Q: Which surface of the target does the binder cover? The target is the lasso peptide biosynthesis B2 protein from Microbulbifer elongatus, and the binder is a 77-residue helical minibinder.

Target sequence: MTWLRDGQPRGRPQFKIVDIYRFFVSVGYAVLSKRLLHFRKIVSLADKSRKSAPPAGSVSIESLAALVRIFDWLRPFAFKKTDECFLYCWALSRFLGKYGIYPSWVFAVQEQPFAAHCWLQHESYVLTDIPFNLRRMTPILVI

Starting binder: MSKEFIKKIFAELRKRAKNPKMYRFIEELEKLFSNPDPDELSDSEIRRKYREIREKTGVSEEDILDFLEELYDIQSQ

In silico complex, binder last:
């Protein structure tokens, strides 16, 4: 697996006003739904959204990387980097869904320390900023 | 040595299995990740393998989600 952000330019991405709108709508929904809904319901909603999506055309890796950069640049204005990986994945999945992109949400376990983590993945690319070593992760659920 | 790493993970997972279907699900996962390089799997291949294991064992998605909820502290973040 390859981390999508490797080799991408650093600094402010180019974005349109609609990207800002979609970001805040997506994050607002993610934060509100996380407060109001149990873990299993959010996972069910994510799975249903992906399964209900129209058949996707080819997804440009460059376009996907650009969207993830926009999201990560805007994210500090909405929630702190120290938030759990679950909220990050949920909010990013809502944002990418506005562009018709529905990555896989992988839930995994590590041994030292024994803990659960998650990330978004498209093909062999990991989309989220992961503070842990993927080689020490064992996936146990994919939606 | 990398096999001991996998064994330790699955020993912990088996302790948390609450029913026979979940226990068998964990056993099938261990077989999958005992292969030479599980971290090279694409998301579509991971997804296909998980569907096959769920169908083989009969474990429900609710049982898997309950298991994950126990492992992951949703209330803390």

A: It lies across a largely hydrophobic face made of the target's strands, including F107, A116 and the stretch from T138 to I143, with the helical residues F39, R40 and V43 alongside. All structures and outcomes here are computed, not measured, with each change judged by how favorable its modelled interface looks.

Q: The starting binder is the current lead. What happens with D to E at position 43 and L to F at position 65?

A: This is a predicted loss, with no reliable placement of the binder. In the lead, binder D43 hydrogen-bonds to target S104 and the E123 backbone, while binder L65 rests against target V43. Both replacements are larger and might crowd their sites, but their effects can't be separated.

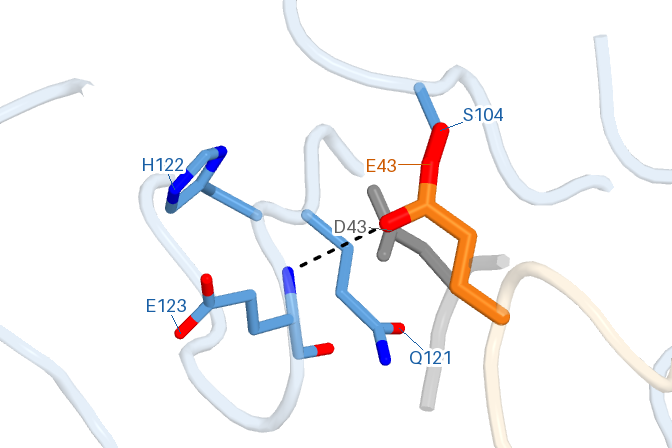
D to E at binder position 43 near target S104, Q121 and E123, with the old side chain gray, the new one orange and target residues blue. The close-ups each come from a single predicted structure, whose polar contacts are dashed; the description keeps to bonds found in a majority of the models.

Q: And F to M at position 33, again with D to E at 43?

A: Another predicted loss, and the pose is uncertain. Binder F33, on the second helix, normally lies against target T138 and P139. Glutamate at 43 is common to both losses, which makes it a suspect, though it never appears alone.

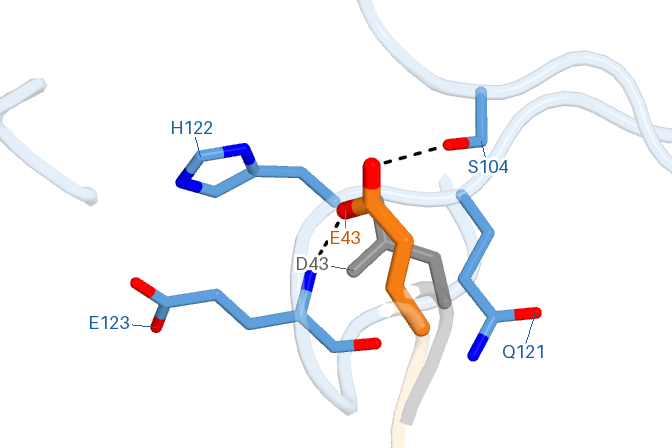
D to E at binder position 43 beside target S104, Q121, H122 and E123.

Q: What about E to V at position 62 with L to A at 65?

A: The pair brings a predicted loss and no dependable pose. Binder E62 only grazes target R40, so the likelier cost is alanine being too short to reach target V43 as leucine does.

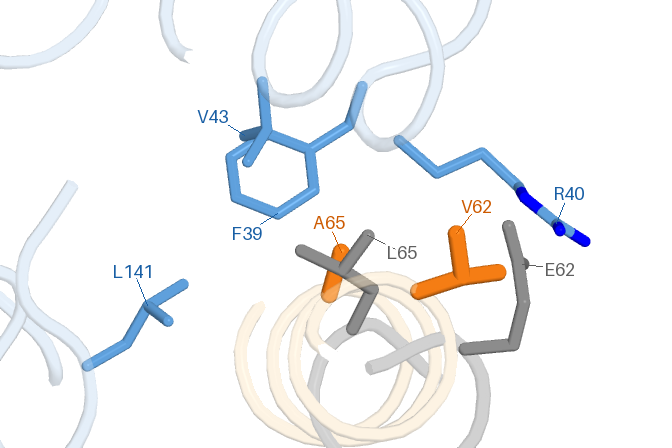
L to A at binder position 65 and E to V at 62, with target F39, R40, V43 and L141.

Q: How does Y to E at position 50 fare?

A: By itself it gives a predicted loss, leaving the binder's placement unresolved. Binder Y50, on the third helix, covers target I140 and L141. A carboxylate there would probably give up water without finding a partner.

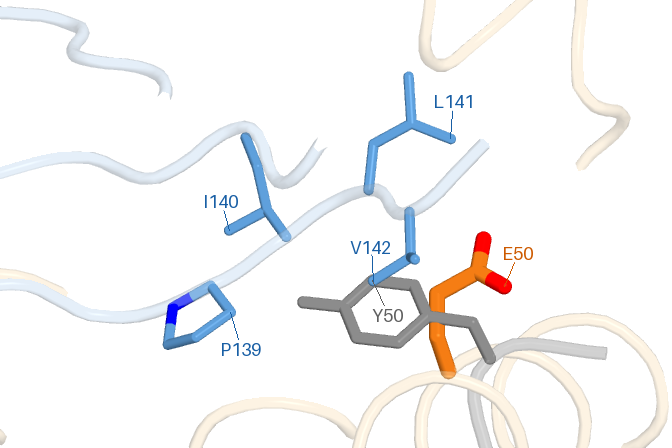
Y to E at binder position 50 beside target P139, I140, L141 and V142.

Q: What does F to A at position 33 do?

A: The prediction is essentially unchanged. Alanine loses target P139 and only brushes T138, while binder M1 picks up target R136. The ring seems dispensable, but the starting binder remains the lead.

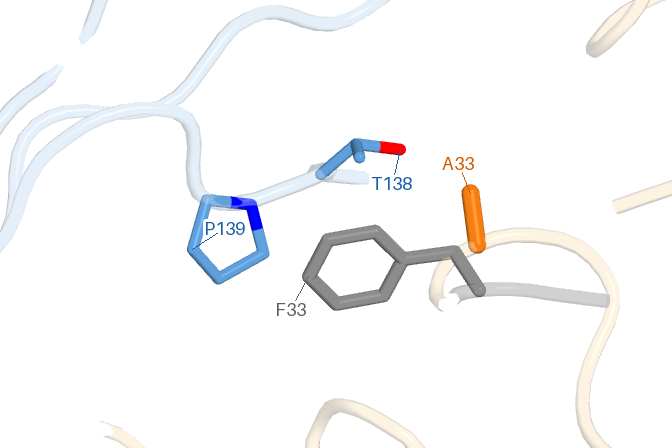
F to A at binder position 33 beside target T138 and P139.

Q: And Y to R at position 50?

A: A predicted loss follows, without a trustworthy pose. Since both charges fare poorly here, the trouble is plausibly charge itself against the hydrocarbon side chains of target I140 and L141.

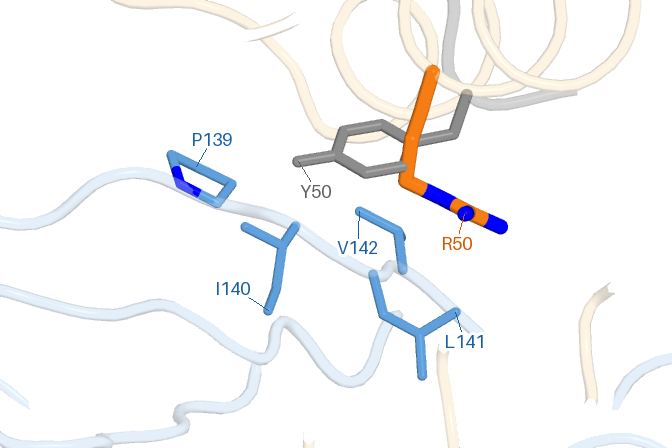
Y to R at binder position 50 beside target P139, I140, L141 and V142.

Q: Next is F to L at position 33 with L to Y at 41.

A: That comes out as a predicted loss, with the docking in doubt. Binder L41 sits in a loop and bonds to target Q121 through its backbone, which tyrosine could also do. Position 33 already tolerates losing its ring, so the contacts offer no clear explanation.

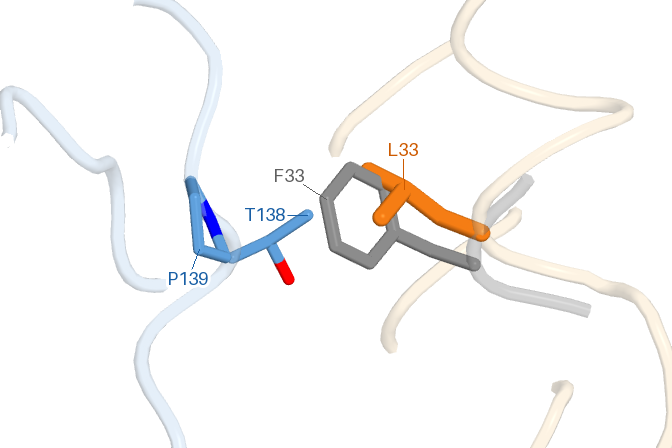
F to L at binder position 33 beside target T138 and P139.

Q: What about F to M at position 33 with Y to K at 50?

A: Together they yield a predicted loss and no settled pose. Lysine puts another charge where the lead covers target I140 and L141, fitting the earlier pattern, although the methionine may contribute.

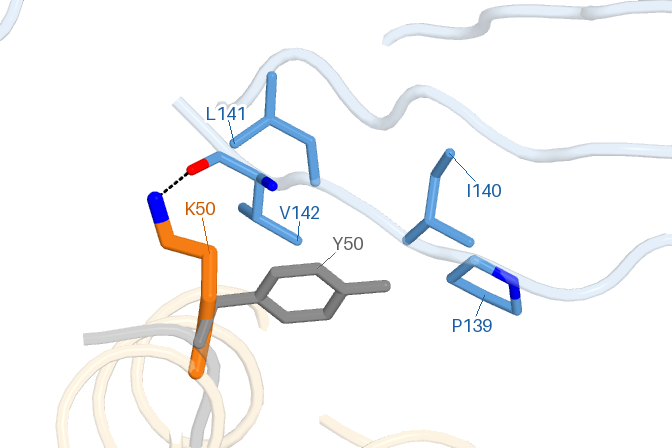
Y to K at binder position 50 beside target P139, I140, L141 and V142.

Q: How do E to L at position 12 and Y to H at 72 turn out?

A: They amount to a predicted loss, and the complex is uncertain. Binder E12 lies against target F114, and binder Y72 against target C85, F86 and A116. The smaller, more polar histidine may fill that site poorly, but either replacement could be responsible.

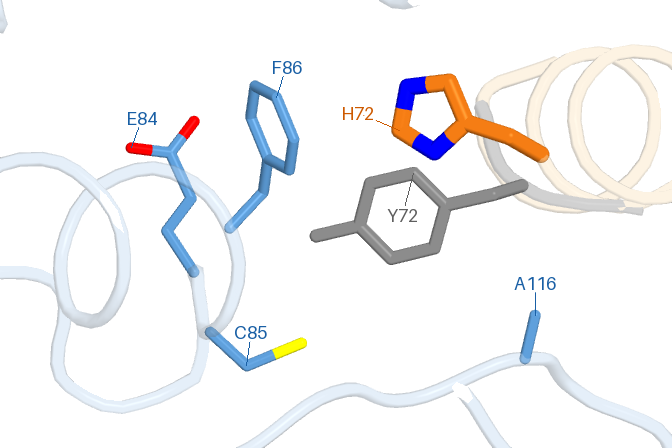
Y to H at binder position 72 beside target E84, C85, F86 and A116.

Q: And D to F at position 66 with Y to F at 72?

A: The predicted result is level with the lead, which stays. Binder F66 trades a salt bridge with target R40 for packing against it, and binder E69 also meets R40. Binder F72 shifts from target C85 and F86 toward F39, F107, H117 and C118, keeping A116. Neither the salt bridge nor the hydroxyl looks essential in this combination.

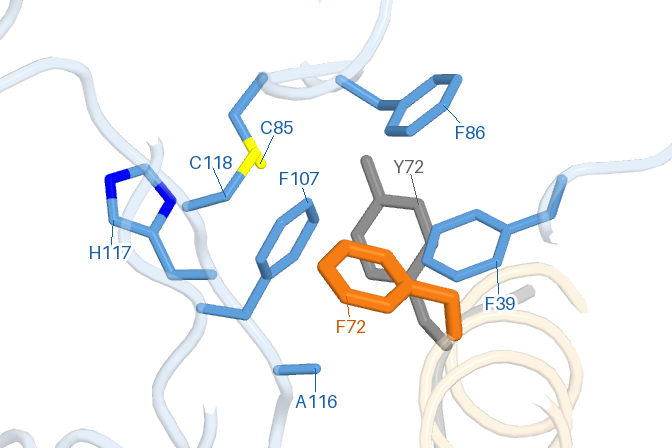
Y to F at binder position 72 among target F39, C85, F86, F107, A116 and C118.

Q: What comes of R to E at position 47 and Q to N at 77?

A: A large predicted loss, with no credible pose. Binder Q77 has no steady contact, which points toward position 47. There the arginine hydrogen-bonds to target S104 and the I143 backbone and lies along V142. Glutamate might seem suited to nearby target R50, but it is shorter and cannot donate those bonds.

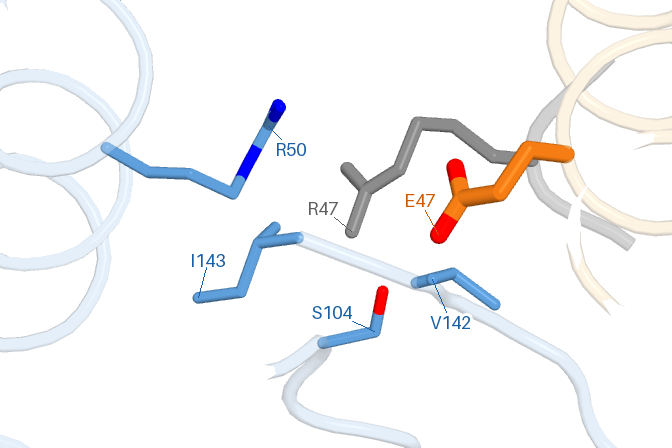
R to E at binder position 47, overlaid on the earlier design's pose, with target R50, S104, V142 and I143.

Q: What about F to M at position 33 with E to S at 61?

A: The outcome is a predicted loss, with the binder's position unclear. Serine removes a negative charge near target D47, which might be expected to help. Methionine at 33, by target T138 and P139, keeps appearing in losses, but always with another replacement, so the cause stays open.

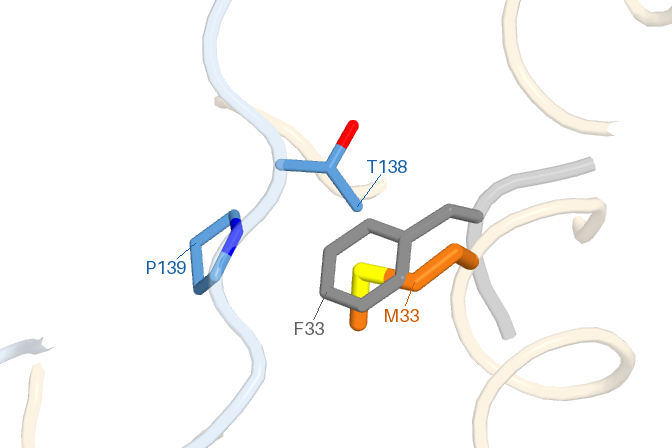
F to M at binder position 33 beside target T138 and P139.

Q: And F to M at position 5 with Q to K at 77?

A: These make no appreciable predicted difference and aren't kept. Binder M5 retains target R136 but lets go of E111, binder M1 also reaches R136, and K77 has no steady contact. Both positions appear forgiving.

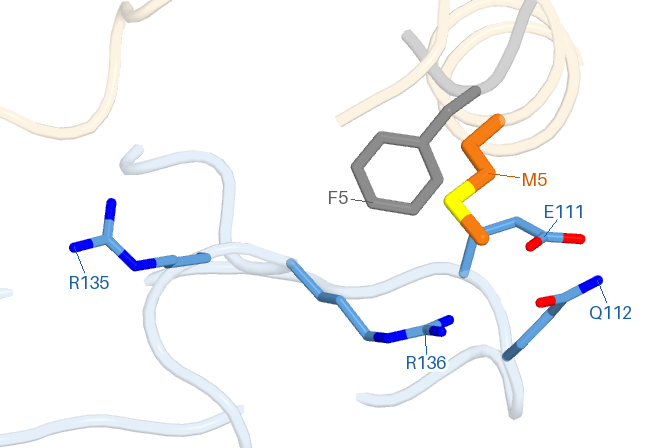
F to M at binder position 5 near target E111, Q112, R135 and R136.

Q: What does L to M at position 68 do?

A: It earns a predicted gain and becomes the current lead. On the binder's fourth helix, methionine touches the same target residues as leucine: F39, F107, I140 and L141. Its flexible, unbranched chain may settle more comfortably among them, though the contacts alone don't show why.

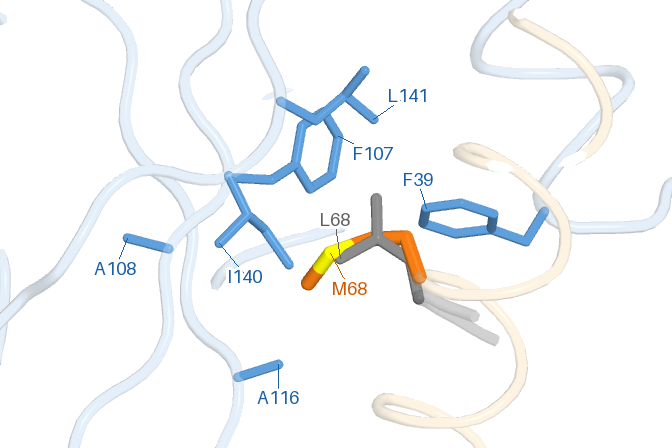
L to M at binder position 68 among target F39, F107, A116, I140 and L141.

Q: On that lead, what about D to V at position 43 and Y to V at 50?

A: The result is a predicted gain, and both carry forward with M68. Binder V43 gives up the aspartate's hydrogen bonds and nestles against target S104, Q121, E123 and V142, while binder V50 only skims target I140. Binder I46, L65 and D66 gain contacts with target P139, L141 and R40 respectively, though a few others go, including binder L41's bond to target Q121. Small, uncharged side chains may let the helices reseat, but neither valine can take the credit alone.

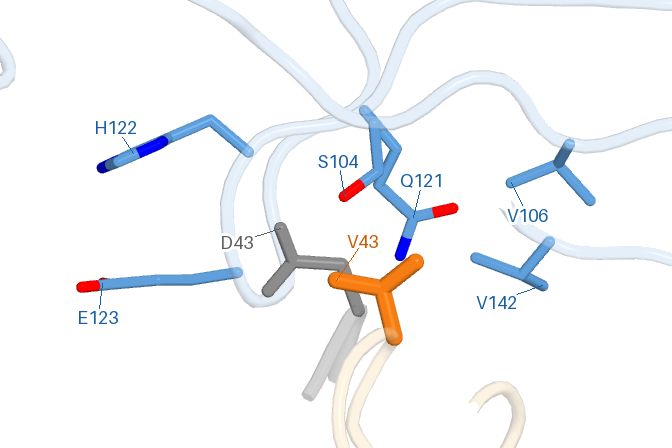
D to V at binder position 43 beside target S104, V106, Q121, E123 and V142.

Q: How about R to Y at position 16 with L to E at 65?

A: This pair suffers a large predicted loss. Binder Y16 still meets target F114, as arginine does. Binder E65, however, hardly reaches target F39, R40, V43 and L141, all of which leucine sits against. Binder K8's salt bridge to target E111 also goes, and new backbone bonds elsewhere don't compensate. A charge in that mostly hydrophobic patch is the likelier cause.

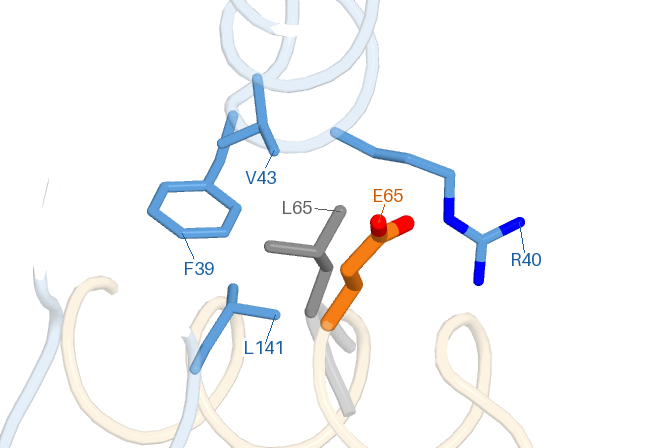
L to E at binder position 65 beside target F39, R40, V43 and L141.

Q: And F to Y at position 5 with M back to L at 68?

A: The prediction holds steady, so the lead keeps F5 and M68. Binder Y5 retains target E111 and R136, L68 regains target L141, and binder D66 leaves target R40. Methionine's advantage may therefore depend on context, or the tyrosine may offset its removal.

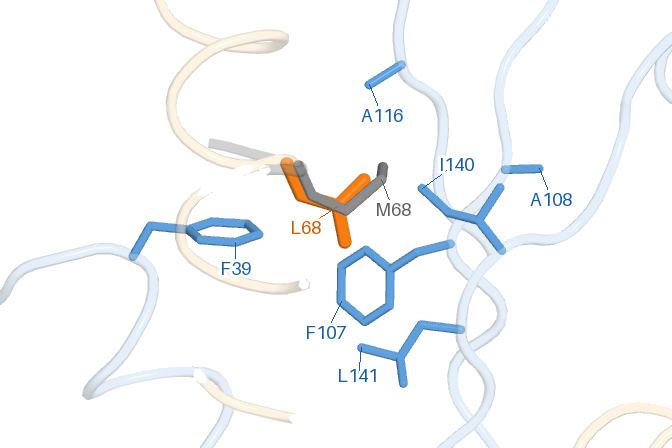
M to L at binder position 68 among target F39, F107, A116, I140 and L141.

Q: What happens with L to S at position 13 and R to M at 47?

A: The predicted loss is large, and no convincing pose emerges. Serine removes the binder's hydrophobic contact with target F114, and methionine cannot reproduce the arginine's hydrogen bond to target S104. Either could matter, though both steps that replace binder R47 fall sharply.

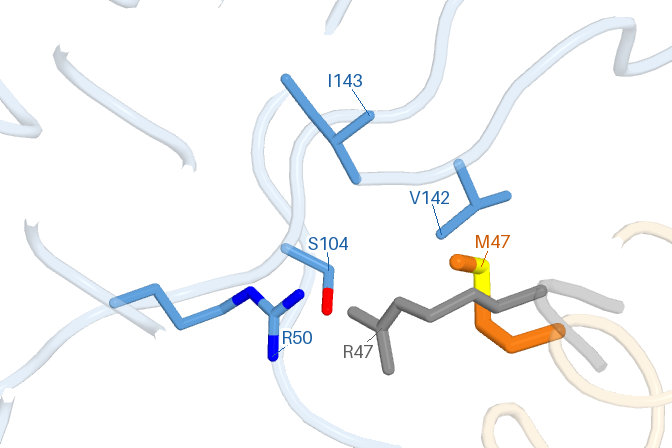
R to M at binder position 47, overlaid on the earlier design's pose, with target R50, S104, V142 and I143.

Q: What about F to A at position 33 with L to I at 65?

A: They deliver a predicted gain, and both join the lead. Binder I65 keeps leucine's partners, target F39, R40, V43 and L141, while binder A33 sits on target T138 instead of P139. Binder I6, I9 and F25 gain target E111, F114 and I140 respectively, as binder F5 and K8 shed earlier contacts. Alanine alone is neutral in the starting binder, so the benefit could come from isoleucine, the pairing or the changed background.

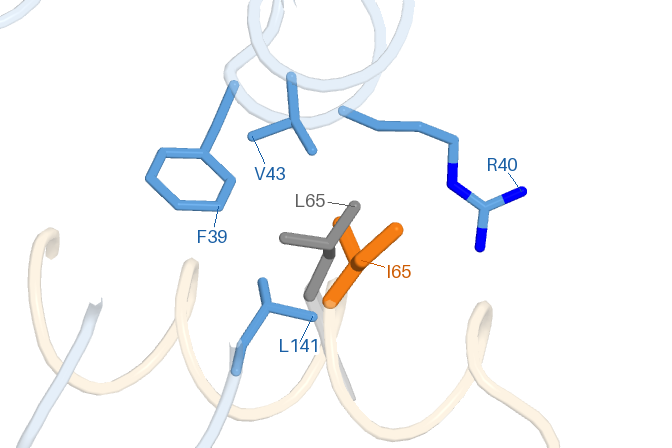
L to I at binder position 65 beside target F39, R40, V43 and L141.

Q: Which design comes out best overall?

A: That one, with a large predicted gain over the start and a confidently modelled interface. It carries A33, V43, V50, I65 and M68.

Final binder: MSKEFIKKIFAELRKRAKNPKMYRFIEELEKLASNPDPDELSVSEIRRKVREIREKTGVSEEDIIDFMEELYDIQSQ

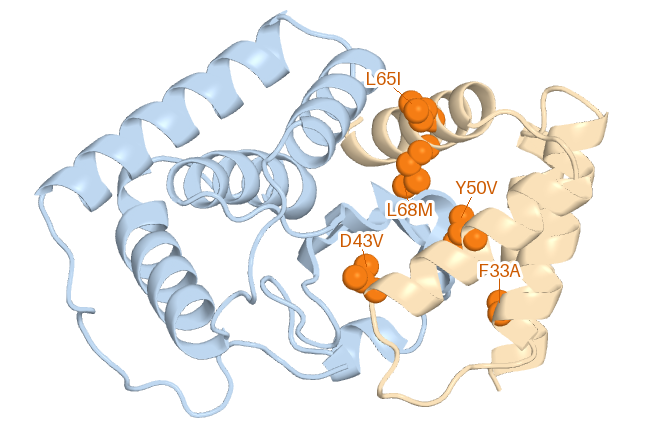
The final complex, with the target pale blue, the binder pale orange and side chains that differ from the start as orange spheres.

Q: What does this target want from a binder?

A: The predictions favor hydrophobic coverage of target F39, V43, F107, I140 and L141 by the binder's fourth helix. That means isoleucine or leucine at binder position 65, methionine or leucine at 68, and tyrosine or phenylalanine at 72, reaching target A116.

On the third helix, they favor valines together at binder positions 43 and 50, and keeping R47, which hydrogen-bonds to target S104 despite the like charge of target R50 nearby. The best design also keeps binder L13 against target F114, while alanine suffices at binder position 33.

The clearest thing to avoid is a charge at binder position 50. The predictions also disfavor glutamate at 43, glutamate, alanine or phenylalanine at 65, methionine or leucine at 33, histidine at 72 and replacing R47, though all that evidence comes from paired replacements.